The target is a phage related protein from Bartonella.

Target sequence: MRFSADAQEIFREWMQKIFKEAKENNLSESLQAHLLKMPKTIVSLALIFELTEGGRFEINKDALQTALRWEKYLLSYVKRLYAAADNLATEGAKLIVERCDHLSDVFTLRDIHQRSWIGLTDNRAIKQALELLCRCNYIREISRDNSSQGGRPTIRYEWHPLAKSYKTPH

Starting binder sequence: SRELIKELASNFVEIVSDFKNGRPFDPELLEKIKDGFMAFSPEQQRLFVSNYRKFRPEKEAEEALAQ

Co-folded model of the target and the binder:
Amino acid sequence: MRFSADAQEIFREWMQKIFKEAKENNLSESLQAHLLKMPKTIVSLALIFELTEGGRFEINKDALQTALRWEKYLLSYVKRLYAAADNLATEGAKLIVERCDHLSDVFTLRDIHQRSWIGLTDNRAIKQALELLCRCNYIREISRDNSSQGGRPTIRYEWHPLAKSYKTPH
Amino acid sequence: SRELIKELASNFVEIVSDFKNGRPFDPELLEKIKDGFMAFSPEQQRLFVSNYRKFRPEKEAEEALAQ
């Protein structure tokens, strides 16, 4: 089932707007990935709405416009979710850098967890902060081959040699 | 299965009601319903639509009584 001619034009214009916003706003990778999936989400909702209203041949403008109203709500929710996660990761990353003197040159997520720093008591929050620090080249993940033991691999992180020199000791 | 399709249609009726009345709903459940519907055969899609159309007036009557 395809869009009607007027629905197709509305959908094309909407897609152009969404893709332009994704490029111009320099969004996080997670939010950009969500925006790129949104056209399939809108088509799915519009198809369901058309079929549940008795449509038999094509997806009408009304069904598409209904789906686009839902899109605004869903996008707003996702933006708030990713903004909250980004803020927590940023605050956690800043704290790890501020307290880098409490960590060895090579450390693990567990070493941070045992410190019980505010905002870094949850393994997920710590992991997100460490991933941000990796993307910003403050630390790097040291990959180790399995040591022939059957246990879980432990991810180790190493400070970039210059990362500590950018921080003024206090 | 026909039970899964009936369940997803019922859940979709609830989500549509929540949206229309400004109540929050679970976006992950909505995604599961959409992905399930798009994976259904045409016969399964017709069954989903049939169940949705059966459940929608029951839900609307329930909402009217709650007012």
């Amino acid at each position: 089932m395809r869009f009607s001619a007027d629905a197709q034009e509305i959908f094309r214009e909407w897609m152009q707007k969404i893709f332009k916003e994704a490029k111009e706003n320099n969004l996080s990778e997670s939010l950009q990935a969500h925006l790129l999936k949104m056209p399939k989400t809108i088509v799915s909702l519009a198809l369901i709405f058309e079929l549940t209203e008795g449509g038999r041949f094509e997806i009408n403008k009304d069904a598409l416009q209904t789906a686009l109203r839902w899109e605004k709500y869903l996008l707003s929710y996702v933006k708030r979710l990713y903004a909250a996660a980004d803020n927590l990761a940023t605050e956690g990353a800043k704290l790890i850098v501020e307290r880098c003197d409490h960590l060895s040159d090579v450390f693990t997520l567990r070493d941070i967890h045992q410190r019980s720093w505010i905002g870094l008591t949850d393994n997920r929050a710590i992991k997100q902060a460490l991933e941000l620090l990796c993307r910003c080249n403050y630390i790097r993940e040291i990959s180790r081959d399995n040591s022939s033991q059957g246990g879980r691999p432990t991810i180790r992180y190493e400070w970039h040699p210059l990362a500590k020199s950018y921080k003024t000791p206090h | 299965s026909r039970e899964l399709i009936k369940e997803l249609a019922s859940n979709f009726v609830e989500i549509v009601s929540d949206f229309k009345n400004g109540r929050p709903f679970d976006p992950e459940l909505l995604e599961k319903i959409k992905d399930g519907f798009m994976a259904f055969s045409p016969e399964q899609q017709r069954l989903f639509v049939s169940n949705y159309r059966k459940f929608r007036p029951e839900k609307e009557a329930e909402e009217a009584l709650a007012q």

Every structure and outcome here is a computer prediction, and nothing has been measured in the lab.

What happens when the binder takes F19H and P27V together? The variant ranks better than the start. In the binder's first helix, Phe19 lies against the target's Arg69, Trp70 and Tyr73; histidine keeps the two aromatic neighbours, loses Arg69 and adds a hydrogen bond to Trp70. In the second helix, Pro27 touches only the target's Tyr77, while valine also reaches Leu74. Either mutation could be responsible, and both are carried forward in the running best.

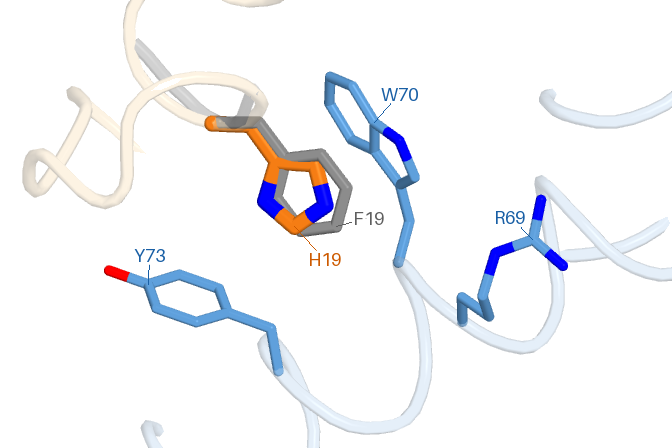
F19H beside the target's Arg69, Trp70 and Tyr73, with the old side chain in gray, the new one in orange and target residues in blue. The close-ups each come from a single predicted structure, whose polar contacts are dashed; the text counts only contacts that most of the models share.

How does N21H, in the first helix, fare? It brings a predicted gain and joins the running best. Neither asparagine nor histidine makes a lasting contact with the target here, so the contacts leave the gain unexplained.

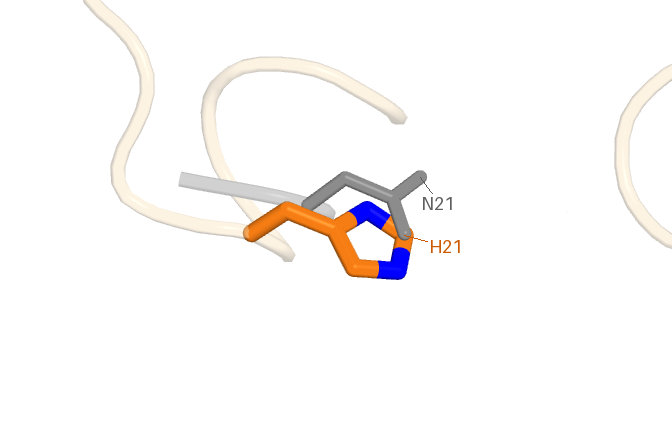
N21H, with no target residue near enough to be drawn.

What about Q45H, in the third helix? This variant ranks far lower and is dropped. Glutamine and histidine both just graze the target's Leu51. Elsewhere, the binder's Leu30 picks up the target's Leu74 and its Val27 loses Tyr73, small shifts that do not obviously account for so large a loss.

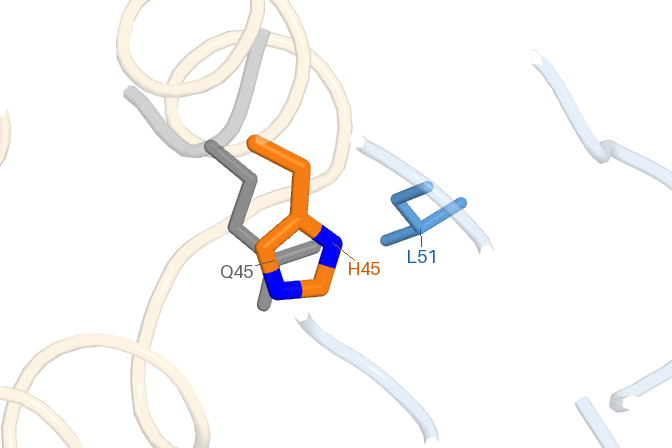
Q45H next to the target's Leu51.

Where do V49R and Y52I, also in the third helix, take the design? Together they bring a large predicted loss, and neither is kept. In the running best, the binder's Val49 rests on the target's Leu51 and Thr52, and its Tyr52 on Thr52. The variant has no reliable placement on the target, so its contacts cannot be read. A long, charged arginine may suit this small greasy patch poorly, or isoleucine may lack the ring's reach; the pair cannot separate the two.

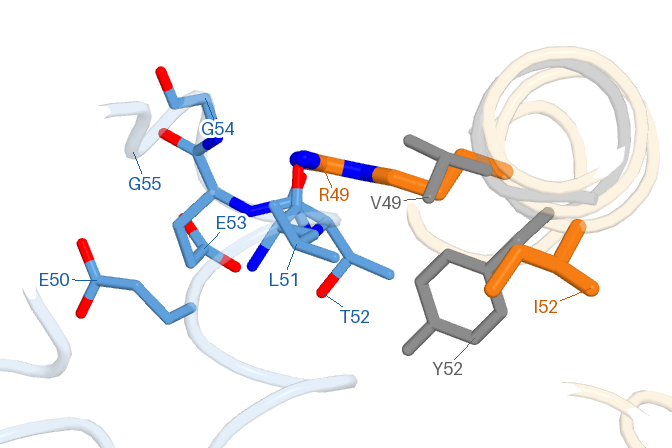
V49R and Y52I laid onto the earlier design's pose, near the target's Leu51, Thr52 and Glu53.

What does F25Q do in the loop after the first helix? It scores far below the running best and is set aside. The binder's Phe25 nestles among the target's Trp70, Tyr73 and Leu74, and its backbone hydrogen bonds to Tyr73. With glutamine, the binder's position becomes uncertain. A flexible, polar side chain is probably a poor substitute for a broad hydrophobic ring in this aromatic cluster.

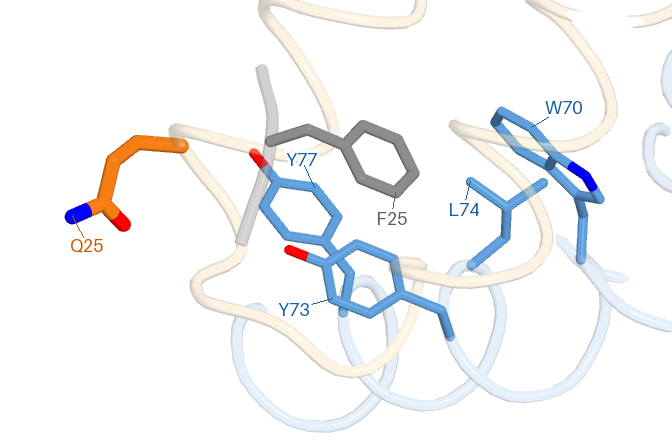
F25Q laid onto the earlier design's pose, with the target's Trp70, Tyr73, Leu74 and Tyr77.

How does the first helix respond to V16F? The variant ranks far worse, so valine stays. The binder's Val16 sits against the target's Trp70, and with phenylalanine no dependable arrangement of the complex emerges. Both side chains are hydrophobic, which points to size or shape: the ring may simply have no room.

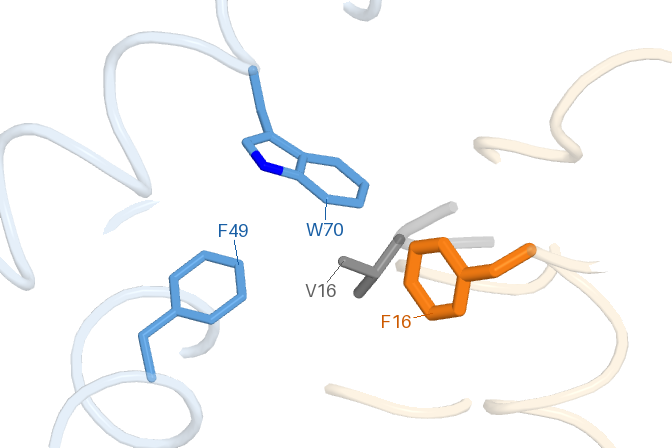
V16F laid onto the earlier design's pose, beside the target's Phe49 and Trp70.

And L30T, in the second helix? The modelled interface deteriorates sharply, and leucine is retained. Threonine touches the target's Trp70 just as leucine does. Around it, the binder's His19 gains the target's Tyr73 and Lys34 gains Ile48, while Val27 loses Tyr73 and Phe37 loses Leu47. Threonine is shorter, more polar and branched close to the backbone, any of which could loosen the fit.

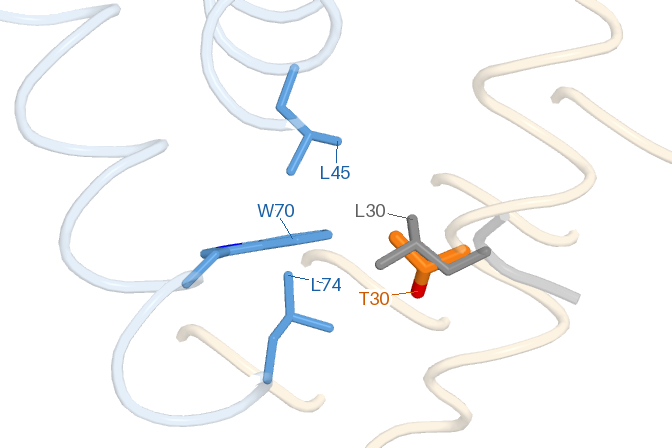
L30T with the target's Leu45, Trp70 and Leu74.

What comes of K34L, one turn further along? It scores above the running best and is carried forward. The binder's Lys34 lies against the target's Thr41 and Ser44; leucine keeps both and adds Leu45. A compact hydrocarbon side chain plausibly fills this site without the cost of tucking away a charge.

The rest of the interface adjusts too. The binder's Asp35 forms a salt bridge with the target's Lys40, its Phe48 meets Ile48, and its Arg53 settles against Thr52. In exchange, the binder's His19 gives up its hydrogen bond to the target's Trp70, Phe25 leaves Leu74, and Val49 leaves Thr52.

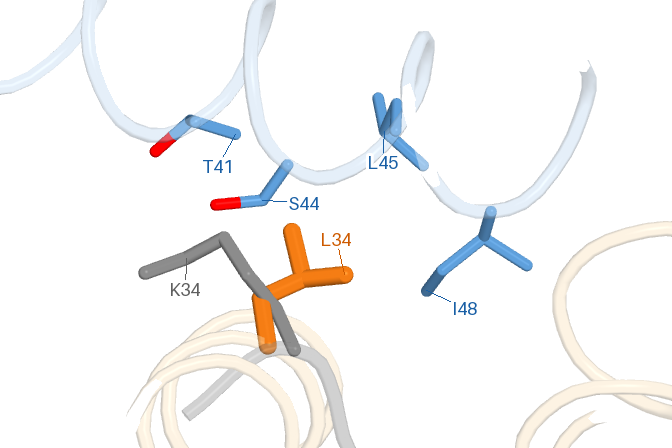
K34L among the target's Thr41, Ser44, Leu45 and Ile48.

What is the effect of pairing V27Y with R56K? The result is a large predicted loss, and both mutations are discarded. The binder's Val27 touches the target's Tyr73, Leu74 and Tyr77. Tyrosine gives up Tyr73, keeps the other two, and extends to Val78 and His34, hydrogen bonding to the latter. The binder's Phe25 also loses its backbone hydrogen bond to the target's Tyr73, though it regains Leu74.

In the third helix, the binder's Arg56 has a salt bridge with the target's Glu53, whereas the shorter lysine finds no regular partner despite carrying the same charge. The missing bridge, the bulkier residue at 27, or both could be to blame.

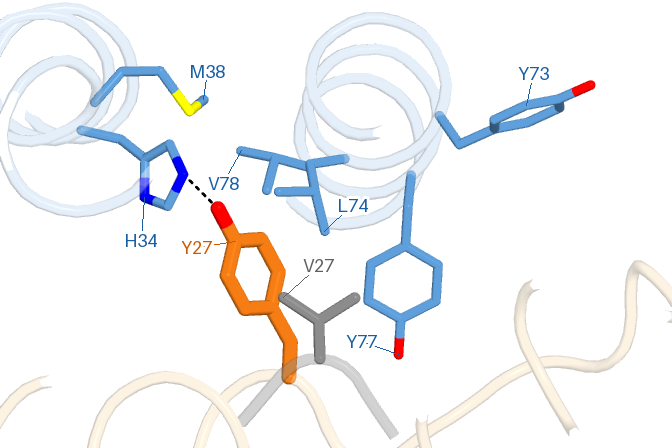
V27Y with the target's His34, Met38, Tyr73, Leu74, Tyr77 and Val78.

What does I15L change in the first helix? The ranking is about level, and the running best keeps isoleucine. The binder's Ile15 leans on the target's Trp70, while leucine only brushes it. The two are equal in size and similarly hydrophobic, so the exact branching seems to matter little here.

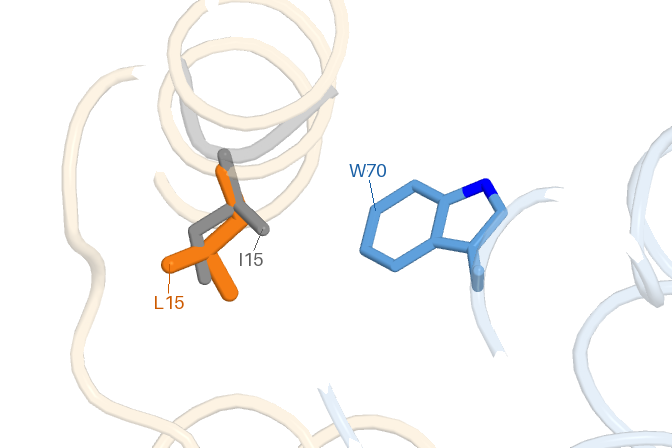
I15L beside the target's Trp70.

How does E31P play out in the second helix? It ranks lower and is not adopted. The binder's Glu31 hydrogen bonds to the target's His34 and forms a salt bridge with Lys37; proline does neither. Nearby contacts reshuffle: the backbone hydrogen bond to the target's Tyr73 passes from the binder's Phe25 to Arg23, and Val27 loses the target's Tyr73 and Leu74. The lost polar pairings probably contribute, though proline may also distort the helix.

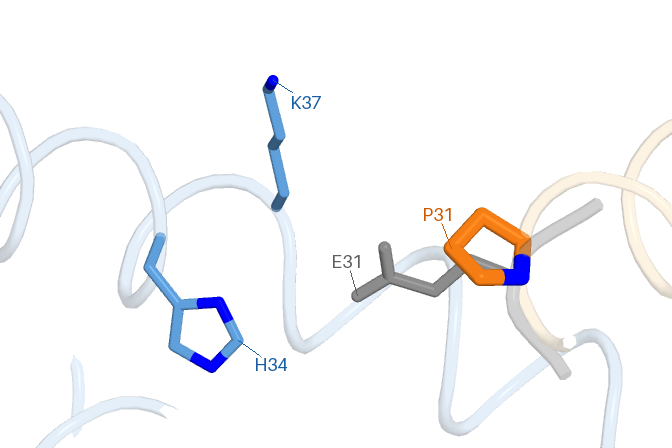
E31P near the target's His34 and Lys37.

What follows from Y52M on its own? The variant falls far below the running best, and tyrosine remains. The binder's Tyr52 rests on the target's Thr52, but methionine contacts Ile48 instead and the binder shifts position. The binder's Arg53 no longer lies against the target's Thr52, and the salt bridge from Arg56 to the target's Glu53 breaks. The rigid ring may help hold the third helix in register, which would also fit the earlier variant with isoleucine here.

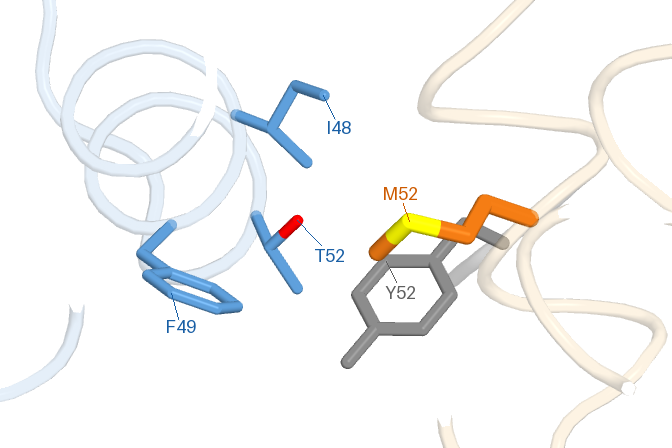
Y52M with the target's Ile48, Phe49 and Thr52.

What does L34F make of the site in the second helix? The modelled interface deteriorates badly, and leucine stays. Phenylalanine keeps the target's Thr41, Ser44 and Leu45 and even adds Ile48. However, the binder's Phe12 loses the target's Phe49, Met38 loses Ser44, and Arg56 loses its bridge to Glu53. The larger ring may act as a wedge, gaining a neighbour locally while prying other parts loose.

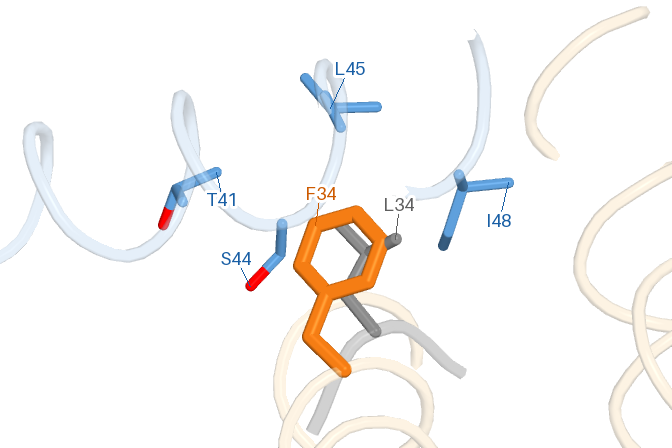
L34F among the target's Thr41, Ser44, Leu45 and Ile48.

How does L30V compare? It ranks far worse than the running best and is left behind. Valine, like leucine, touches the target's Trp70. The binder's His19 recovers its hydrogen bond to that residue, while Val27 loses the target's Tyr73. Since nonpolar valine and polar threonine both lose heavily, polarity alone is an unlikely cause. Both are shorter than leucine and branch at the beta carbon, so they may underfill the space or suit the helix less well.

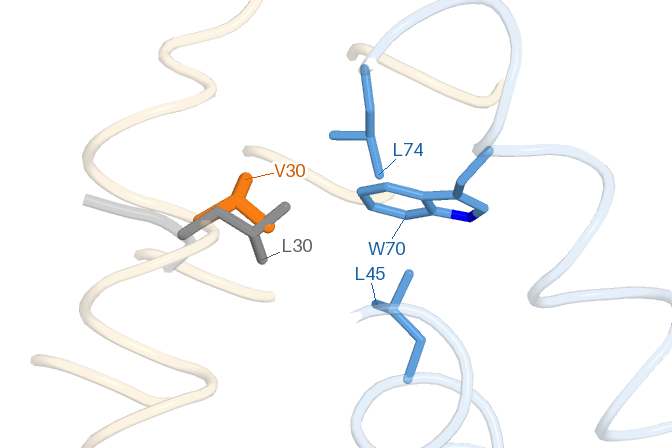
L30V with the target's Leu45, Trp70 and Leu74.

What happens if H19F restores the original residue? The ranking is essentially unchanged, and histidine is kept. The binder's His19 now touches only the target's Trp70; phenylalanine adds Arg69 and Tyr73, while the binder's Val27 loses Tyr73. Either ring seems to serve. This hints that P27V supplied the first gain, although the binder has since changed elsewhere.

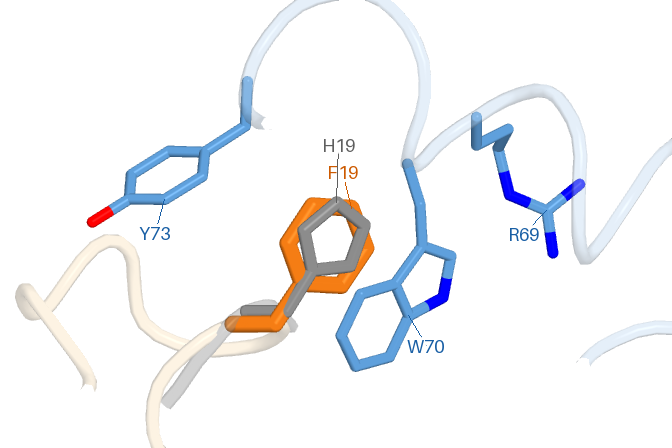
H19F beside the target's Arg69, Trp70 and Tyr73.

And E28P, early in the second helix? It scores about the same as the running best, which stays as it is. Glutamate and proline each make only glancing contact with the target's Tyr77. There is little to lose here, and proline is generally easier to accommodate in a helix's first turn than further in.

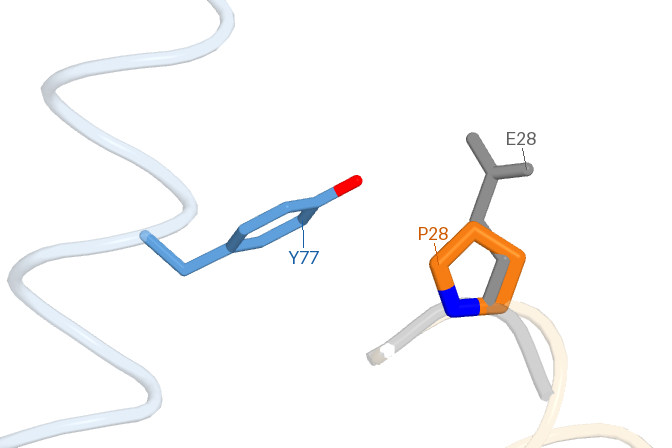
E28P near the target's Tyr77.

What does L34E do? It produces a large predicted loss, so leucine holds its place. Glutamate still touches the target's Ser44 and Leu45 but loses Thr41. The binder's Phe48 also leaves the target's Ile48 and Arg53 stops leaning on Thr52, while Phe25 and Val49 recover earlier contacts. Burying a carboxylate beside the target's Leu45 is probably costly. With lysine and phenylalanine also ranking below leucine, the site appears to favor a medium-sized, nonpolar residue.

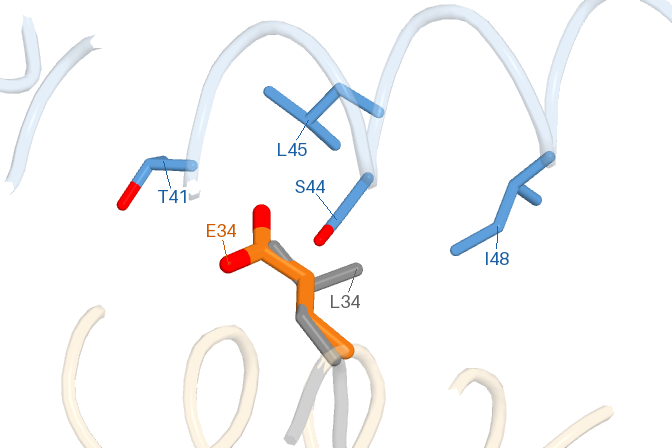
L34E among the target's Thr41, Ser44, Leu45 and Ile48.

How does I15R fare in the first helix? The variant ranks far lower and is dropped. Isoleucine's contact with the target's Trp70 disappears, and arginine finds no lasting replacement. The binder's Phe12 loses the target's Phe49, Val27 loses Tyr73, and the backbone hydrogen bond from Phe25 moves from the target's Tyr73 to Tyr77. Because leucine is tolerated with only a light touch on that tryptophan, the trouble probably lies in arginine's charge or length, beyond the missing contact.

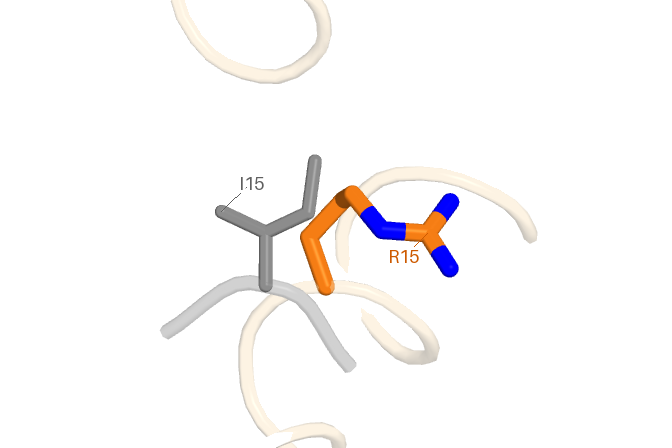
I15R with the old binder laid onto the new pose and no target residue near enough to be drawn.

The overall best design carries F19H, N21H, P27V and K34L. It ranks far better than the start, and its interface is predicted with confidence.

Final binder sequence: SRELIKELASNFVEIVSDHKHGRPFDVELLEKILDGFMAFSPEQQRLFVSNYRKFRPEKEAEEALAQ

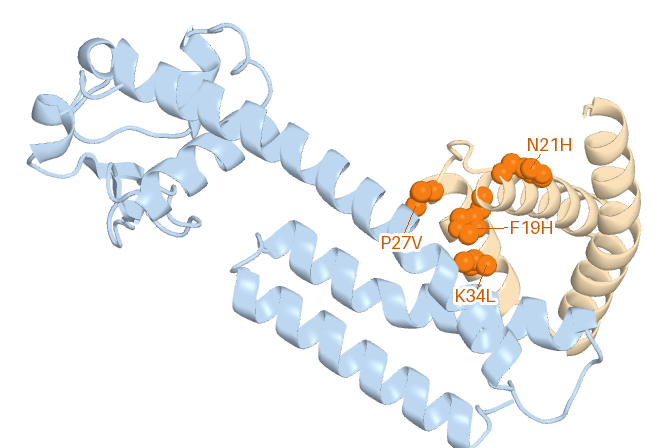
The whole final complex, with the target in pale blue, the binder in pale orange and the side chains that differ from the start as orange spheres.

For this target, the predictions favor a closely fitted hydrophobic surface with charged partners at its edges. Around the target's Trp70 and Tyr73, the binder does best with isoleucine or leucine at 15, a small valine at 16, histidine or phenylalanine at 19, phenylalanine at 25 and leucine at 30. Valine at 27 covers the target's Tyr73, Leu74 and Tyr77. Leucine at 34 suits the target's Thr41, Ser44 and Leu45, and the binder's Phe12, Phe37, Met38, Phe48 and Val49, none mutated alone, extend the hydrophobic surface toward the target's Leu47, Ile48, Phe49 and Leu51. Tyrosine at 52 is favored against the target's Thr52.

At the edges, the binder's Glu31, Asp35 and Arg56 pair with the target's Lys37, Lys40 and Glu53, respectively. Histidine at 21 and glutamine at 45 are preferred for reasons the contacts do not reveal. The predictions argue against charge at 15 or 34, a bulky ring at 16 or 34, glutamine at 25, short branched residues at 30, proline at 31 and methionine at 52. They reward a side chain that fits its site and leaves the surrounding interface seated, even when a larger one would touch more of the target.